A minibinder for a ribosomal-protein-alanine N-acetyltransferase

The starting design is a 76-residue minibinder that lays its second and third helices against a ribosomal-protein-alanine N-acetyltransferase from unclassified Gemmatimonadota. All structures and mutational effects described here are computed rather than measured.

Target: MDASLRPLHPSDLARVAEIERHTFSDPWSAAAFQDALAQPHVRALAAVDERGAVLGYTVGLLAADEAEVLNIAVDPPARGKGVGAALLEGMLEELRRAGARSVFLEVRRSNEAAIRLYRRSGFEILGARPDYYRQPREDALTMGRFLGLEAQENDEGMHQFG

Starting design: DAIERLRRKVREFLESRDADNPFRRRMARRLLRVLERLRRLRDRSASEALIESIKEFVPYFIRAGVFDDEDEFRFR

The two are predicted to dock like this:
């Protein structure tokens, strides 16, 4: 099954909130997603099937040369088919093009599937935050990936501000 | 001074119940990271990029009631 990526739109948010509720014990509200999509330094992608149905989404936040992946989720029936990897790779490229040199994320220590996905995409564990999550209480792992080397090798004036 | 004033306000916000909005909480944590980097940084051109990043957050936290008009004027 081939998923394609596109910008996440406000019209997707009912579906996004549905996936969020089925994925996380502490889901973001639709209002929180609406707030995020309104911000110019936020990037958001949807993965869609051939009919345009949303299979998953991701939200990222950029500040200077550092970024975070804030959310990534795939609808349960679409899991195990490469959709999460496609979303993550697409978001990393969006953030790289926007100027990110490092990308970070936090993940429940128990979320083995997500941690495997992140490691396959070049993220490394950098540390842990004790009792970071509350429902249920659990540590977070902080993971990160450096992006900047490829962009710097293409240096025929690509670093000019202006 | 101005950077420490903002750091204090963002930390106070994060300890408040107003930080229950998860996106606003992530914005605040990201801004704290930028402010901390600026405080420790010695490279002038990297400082300018961090200052420009702060300006992107200021309007958001003005609307949230965390920053005031003096903060906005300082980081125009």
């Amino acid at each position: 099954m081939d998923a394609s990526l596109r910008p996440l739109h406000p019209s997707d948010l009912a579906r996004v909130a549905e996936i969020e509720r089925h994925t996380f014990s502490d889901p973001w509200s639709a209002a929180a997603f609406q707030d995020a999509l309104a911000q110019p330094h936020v990037r958001a992608l949807a993965a869609v099937d051939e009919r345009g149905a949303v299979l998953g989404y991701t939200v990222g936040l950029l500040a200077a040369d550092e970024a975070e992946v804030l959310n990534i989720a795939v609808d349960p029936p679409a899991r195990g088919k490469g959709v999460g990897a496609a979303l993550l790779e697409g978001m990393l490229e969006e953030l790289r093009r926007a100027g990110a040199r490092s990308v970070f994320l936090e993940v429940r220590r128990s979320n083995e599937a997500a941690i495997r996905l992140y490691r396959r995409s070049g993220f490394e564990i950098l540390g842990a935050r004790p009792d970071y999550y509350r429902q249920p209480r659990e540590d977070a792992l902080t993971m990160g990936r450096f992006l900047g080397l490829e962009a710097q090798e293409n240096d025929e004036g690509m670093h000019q501000f202006g | 001074d101005a950077i420490e004033r903002l750091r204090r306000k963002v930390r106070e916000f994060l300890e408040s119940r107003d930080a229950d909005n998860p996106f606003r909480r992530r914005m605040a944590r990201r801004l704290l990271r930028v402010l901390e980097r600026l405080r420790r940084l010695r490279d002038r051109s990297a400082s300018e990029a961090l200052i420009e990043s702060i300006k992107e957050f200021v309007p958001y936290f003005i609307r949230a009631g965390v920053f005031d008009d003096e903060d906005e004027f300082r980081f125009r």

On binder helix 2, F23 nestles among target W28, D35, A36, Q39, V42 and L70, while binder R26, R30, R33 and R37 form salt bridges across an acidic patch comprising target D65, E66 and E68. On helix 3, F57 rests against target H41 and A63, and Y60 against target D35 and Q39.

Should R change to L at position 24 and R to H at position 29, predicted recognition of the target deteriorates sharply. No reliable binding arrangement emerges. Binder R24 only grazes target D35, whereas R29 hydrogen-bonds to target Y132, but neither mutation can be blamed alone.

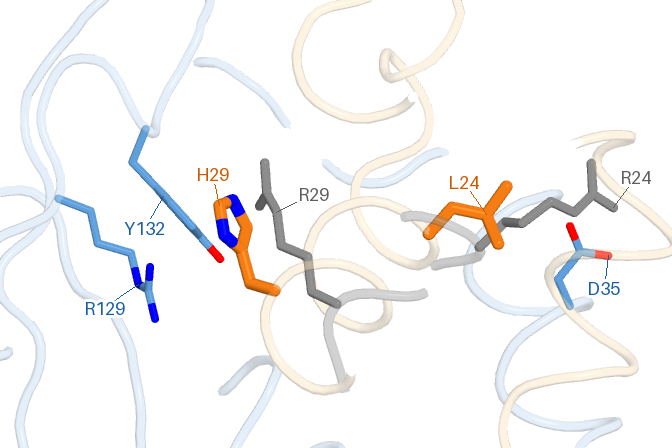
R to H at position 29 and R to L at 24, with old side chains gray, new ones orange, and target D35, R129 and Y132 blue. Each close-up shows one of several predicted models, with close polar atoms joined by dashes; the text goes by what most predictions agree on, which may be fewer bonds.

The mutations F to H at position 23 and R to Q at position 30 greatly reduce predicted affinity. The binder's placement becomes uncertain. The smaller, more polar histidine probably suits the surface around target W28, V42 and L70 poorly, and glutamine cannot keep the salt bridges to target E66 and E68.

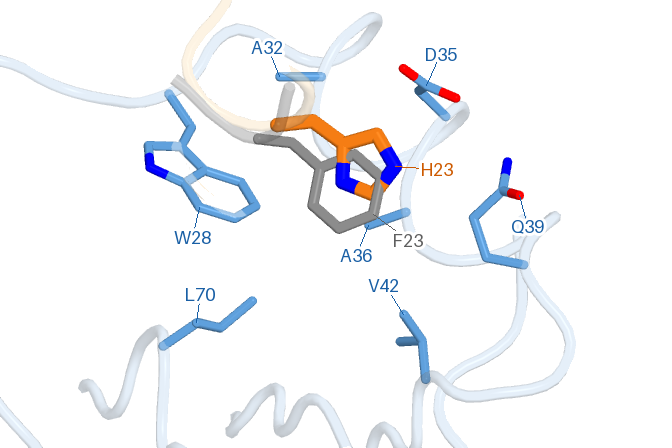
F to H at position 23, overlaid on the earlier pose, among target W28, V42 and L70.

Predicted affinity falls steeply for the design with N to K at position 21 and R to H at position 37. No convincing complex results. Binder N21, in a loop, is peripheral, so the likelier cost is that a mostly neutral histidine cannot replace R37's salt bridges to target D65 and E66.

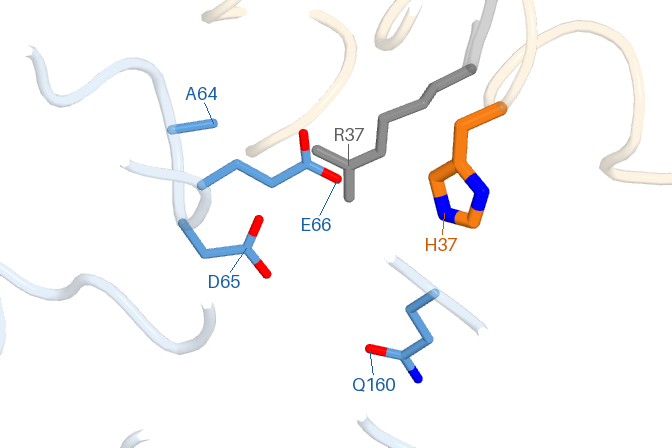
R to H at position 37, beside target A64, D65 and E66.

In silico, R to Q at position 24, R to K at position 29 and F to Y at position 57 should lower affinity. Binder K29 touches target Y132 without the former hydrogen bond, Y57 keeps target A63 but loses H41, and binder R33 loses its bridge to target E66. New hydrogen bonds from binder N21 and R26 apparently do not compensate.

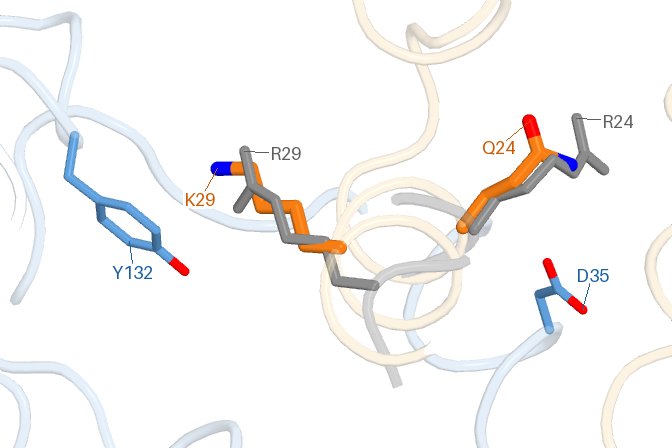
R to K at position 29 and R to Q at 24, with target D35 and Y132.

With R to Y at position 30 and F to N at position 57, the binder is predicted to fall far short of the best design so far. It finds no dependable seat. Tyrosine puts an uncharged ring beside the acidic patch, and asparagine probably cannot cover target H41 and A63 as phenylalanine does.

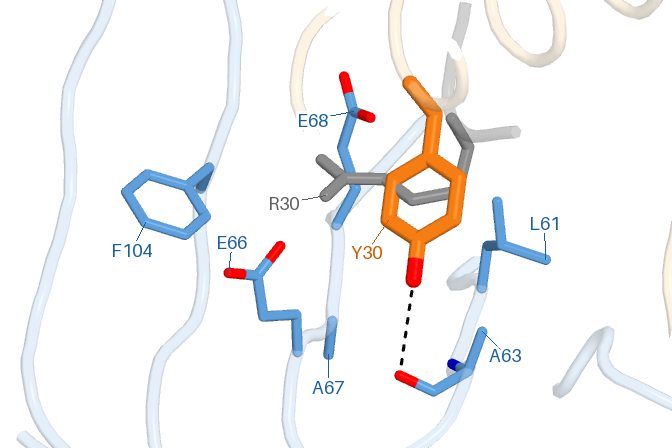
R to Y at position 30, near target L61, A63, E66 and E68.

Should R change to M at position 26 and R to Q at position 37, modelled recognition worsens greatly. The complex is poorly defined. Both replacements are neutral, so losing salt bridges to target E68, D65 and E66 is a plausible cause.

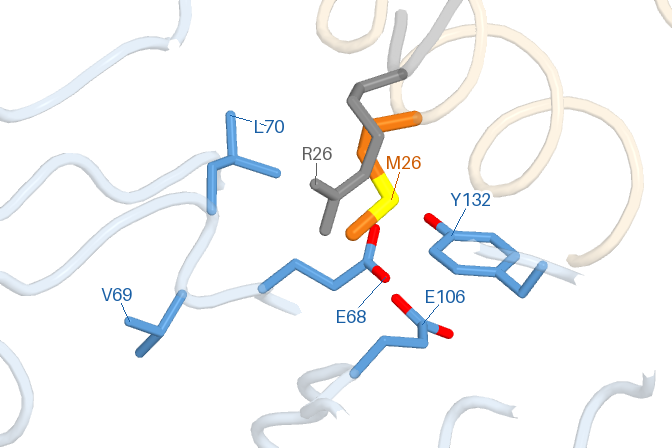
R to M at position 26, near target E68, L70 and E106.

The mutations F to P at position 23 and E to P at position 56 severely reduce expected affinity. No trustworthy placement remains. The binder gives up its most extensively packed ring and a side chain touching target H41, and proline, lacking a backbone hydrogen-bond donor, may also distort the helices.

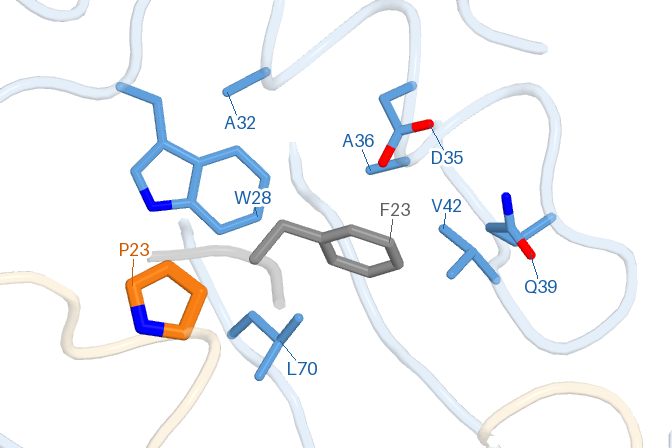
F to P at position 23, among target W28, A36, V42 and L70.

Predicted affinity goes up for the design with R to K at position 26, R to E at position 29 and R to A at position 30. Binder K26 keeps the bridge to target E68, adds one to E106 and hydrogen-bonds to Y132. Binder E29 exchanges target Y132 for a bridge to target R129. A30 surrenders the arginine's bridges, but binder R33 now reaches target E68 and F104, and binder V34 meets target A63. The new pairings seem to outweigh the like charges nearby, target R129 beside K26 and target E106 beside E29. All three mutations are carried forward.

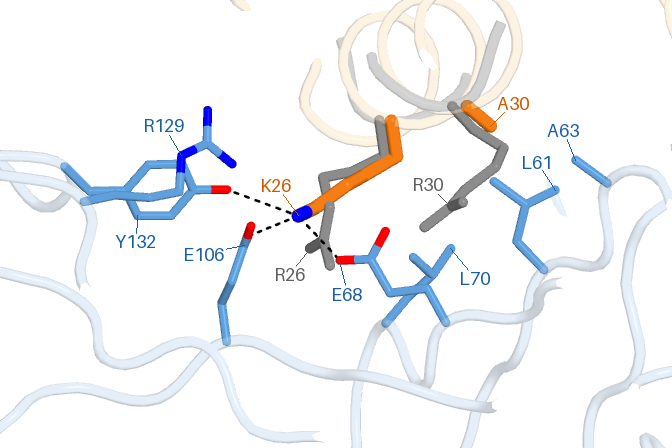
R to K at position 26 and R to A at 30, with target A63, E68, E106, R129 and Y132.

In silico, V to I at position 34 and Y to L at position 60 should lower affinity substantially. The binder cannot be placed with confidence. Isoleucine may crowd target A63, while leucine offers no ring to lie against target Q39.

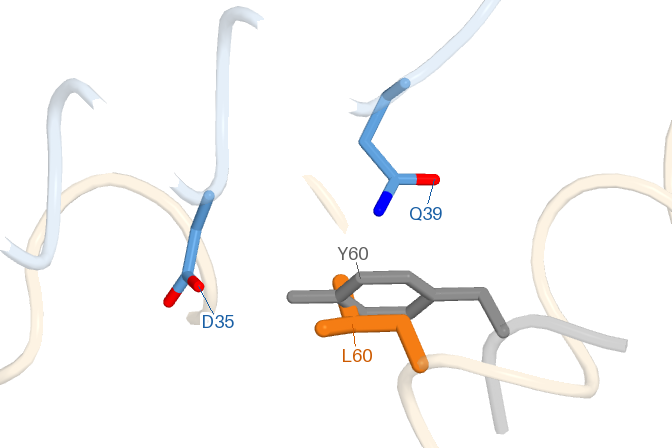
Y to L at position 60, beside target D35 and Q39.

With A to L at position 49 and Y to F at position 60, the binder is predicted to outbind the best design so far. Where alanine merely brushes target A64, L49 lies against both A64 and D65. F60 loses the hydrogen bond and packing with target D35 but retains Q39, which binder M27 now also touches. Added nonpolar packing may explain the gain, and both mutations are kept.

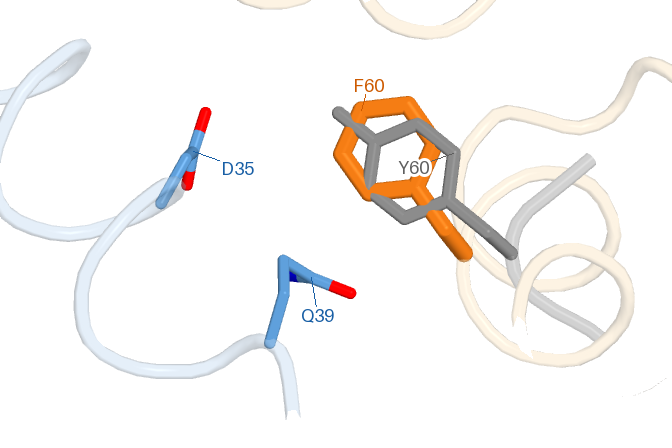
Y to F at position 60, beside target D35 and Q39.

Should A change to L at position 46, E to G at position 56 and F to Y at position 60, predicted recognition deteriorates markedly. Binder L46 scarcely reaches target D65. Y60 regains its hydrogen bond to target D35, while binder M27 loses target Q39. G56 trades packing against target H41 for a backbone hydrogen bond, and its flexibility may loosen helix 3.

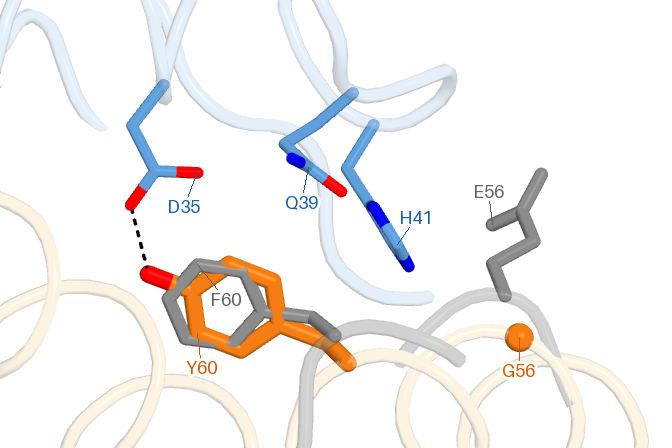
F to Y at position 60 and E to G at 56, with target D35, Q39 and H41.

The mutations R to S at position 37, F to D at position 57 and R to Y at position 63 sharply reduce predicted affinity. No credible binding mode appears. Serine cannot form salt bridges with target D65 and E66, and burying aspartate against target A63 is probably costly.

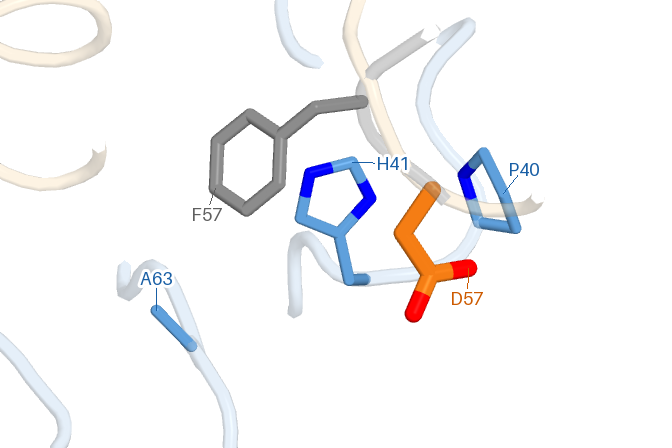
F to D at position 57, overlaid on the earlier pose, near target P40, H41 and A63.

Predicted affinity drops heavily for the design with R to Y at position 33 and F to N at position 57. Its orientation is unresolved. Tyrosine might still touch target F104 but cannot form the salt bridge to E68, and binder position 57 again lacks its ring.

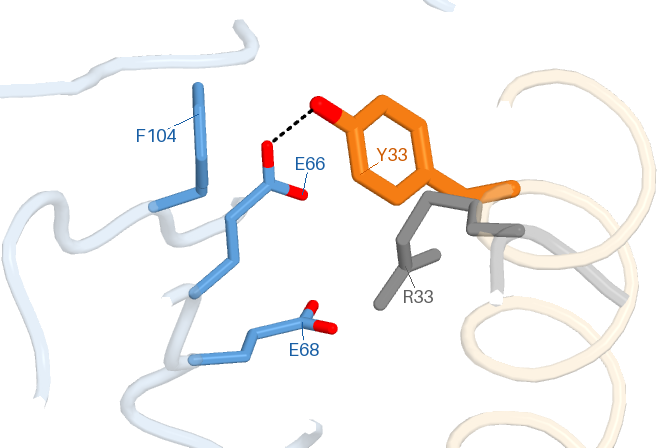
R to Y at position 33, near target E66, E68 and F104.

In silico, F to L at position 57 and R to K at position 63 should lower affinity greatly. Binder L57 retains target H41 but loses A63, and position 63 loses its faint touch on target Q39. Binder M27 and E56 also part from target Q39 and H41, respectively, suggesting that the ring supports neighbouring contacts.

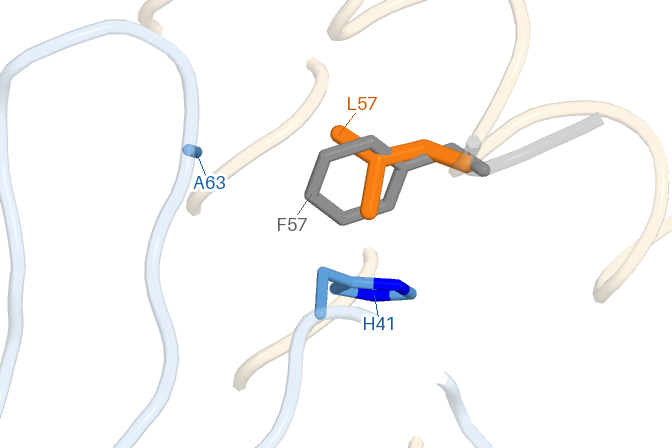
F to L at position 57, beside target H41 and A63.

With L to F at position 31, A to L at position 46 and E to R at position 72, the binder is expected to trail the best design so far by a wide margin. None of these positions engages the target firmly before or after, and binder L50 and R63 even gain contacts, so the interface does not explain the result.

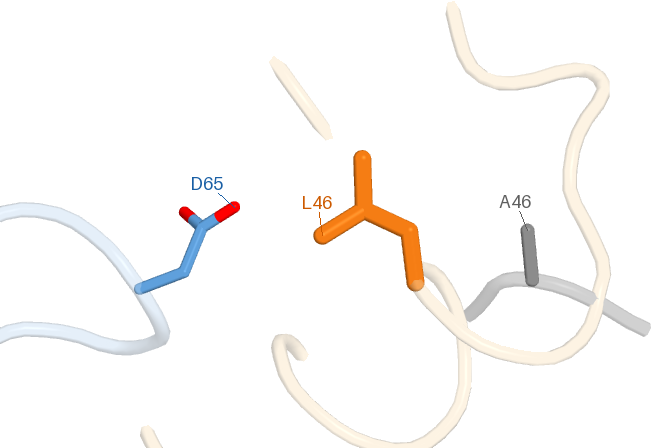
A to L at position 46 near target D65, with the old binder overlaid on the new pose.

Should A change to L at position 46 and F to Y at position 60, modelled recognition deteriorates. Binder L46 makes no lasting contact, Y60 again hydrogen-bonds to target D35, and binder M27 again loses target Q39. The decline is smaller than when G56 accompanies these same mutations, implying that glycine carries its own cost.

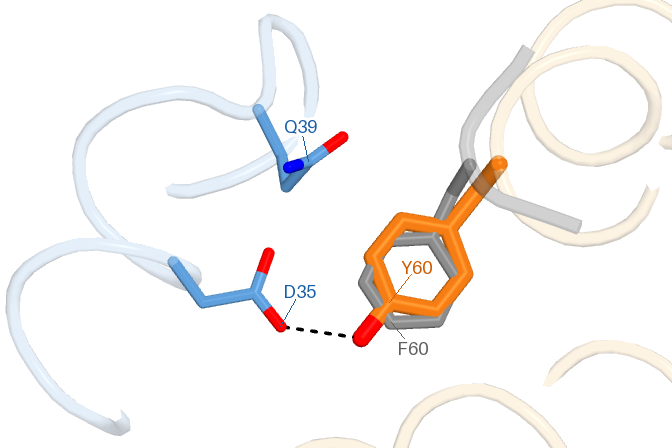
F to Y at position 60, beside target D35 and Q39.

The mutations L to W at position 49, L to M at position 50 and E to Q at position 56 reduce predicted affinity. Binder W49 still meets target A64 and D65, M50 still skims A64, and Q56 still touches target H41. Binder R33 even gains a bridge to target E66, so the contacts leave this loss unexplained.

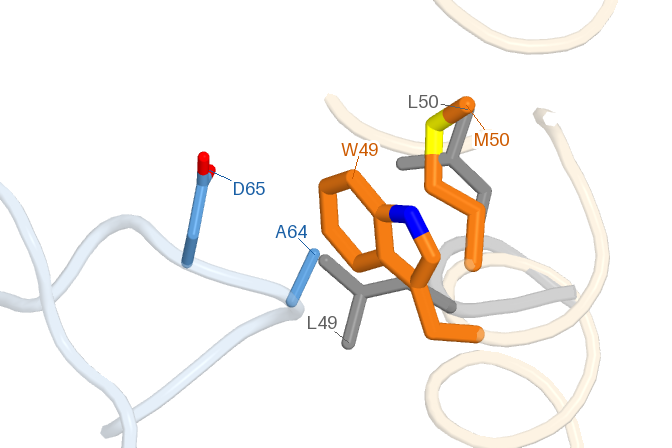
L to W at position 49 and L to M at 50, with target A64 and D65.

The best design overall carries K26, E29, A30, L49 and F60. Its interface is confidently modelled, and it is predicted to bind far better than the starting design.

Final design: DAIERLRRKVREFLESRDADNPFRRKMAEALLRVLERLRRLRDRSASELLIESIKEFVPFFIRAGVFDDEDEFRFR

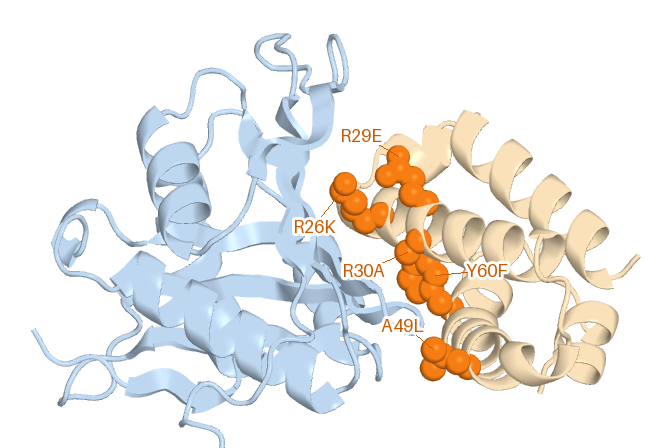
The final complex, with the target pale blue, the binder pale orange and the mutated side chains as orange spheres.

The predictions favor a binder with phenylalanine at position 23, against target W28, V42 and L70, and at position 57, against target H41 and A63. They favor locally matched charges: binder K26, R33 and R37 facing target D65, E66, E68 and E106, and binder E29 facing target R129, alongside a small alanine at position 30. Nonpolar binder residues P22, M27, V34, L49 and F60 extend the packing, while binder S53 hydrogen-bonds to the backbone of target A64 and binder E56 leans on target H41. Designs fare worse when they replace F23 or F57, neutralize R37, or put proline or glycine into the contacting helices, and an extra hydrogen bond or salt bridge does not guarantee a gain. Because the mutations come in groups, these preferences are firmer for the combinations than for any single residue.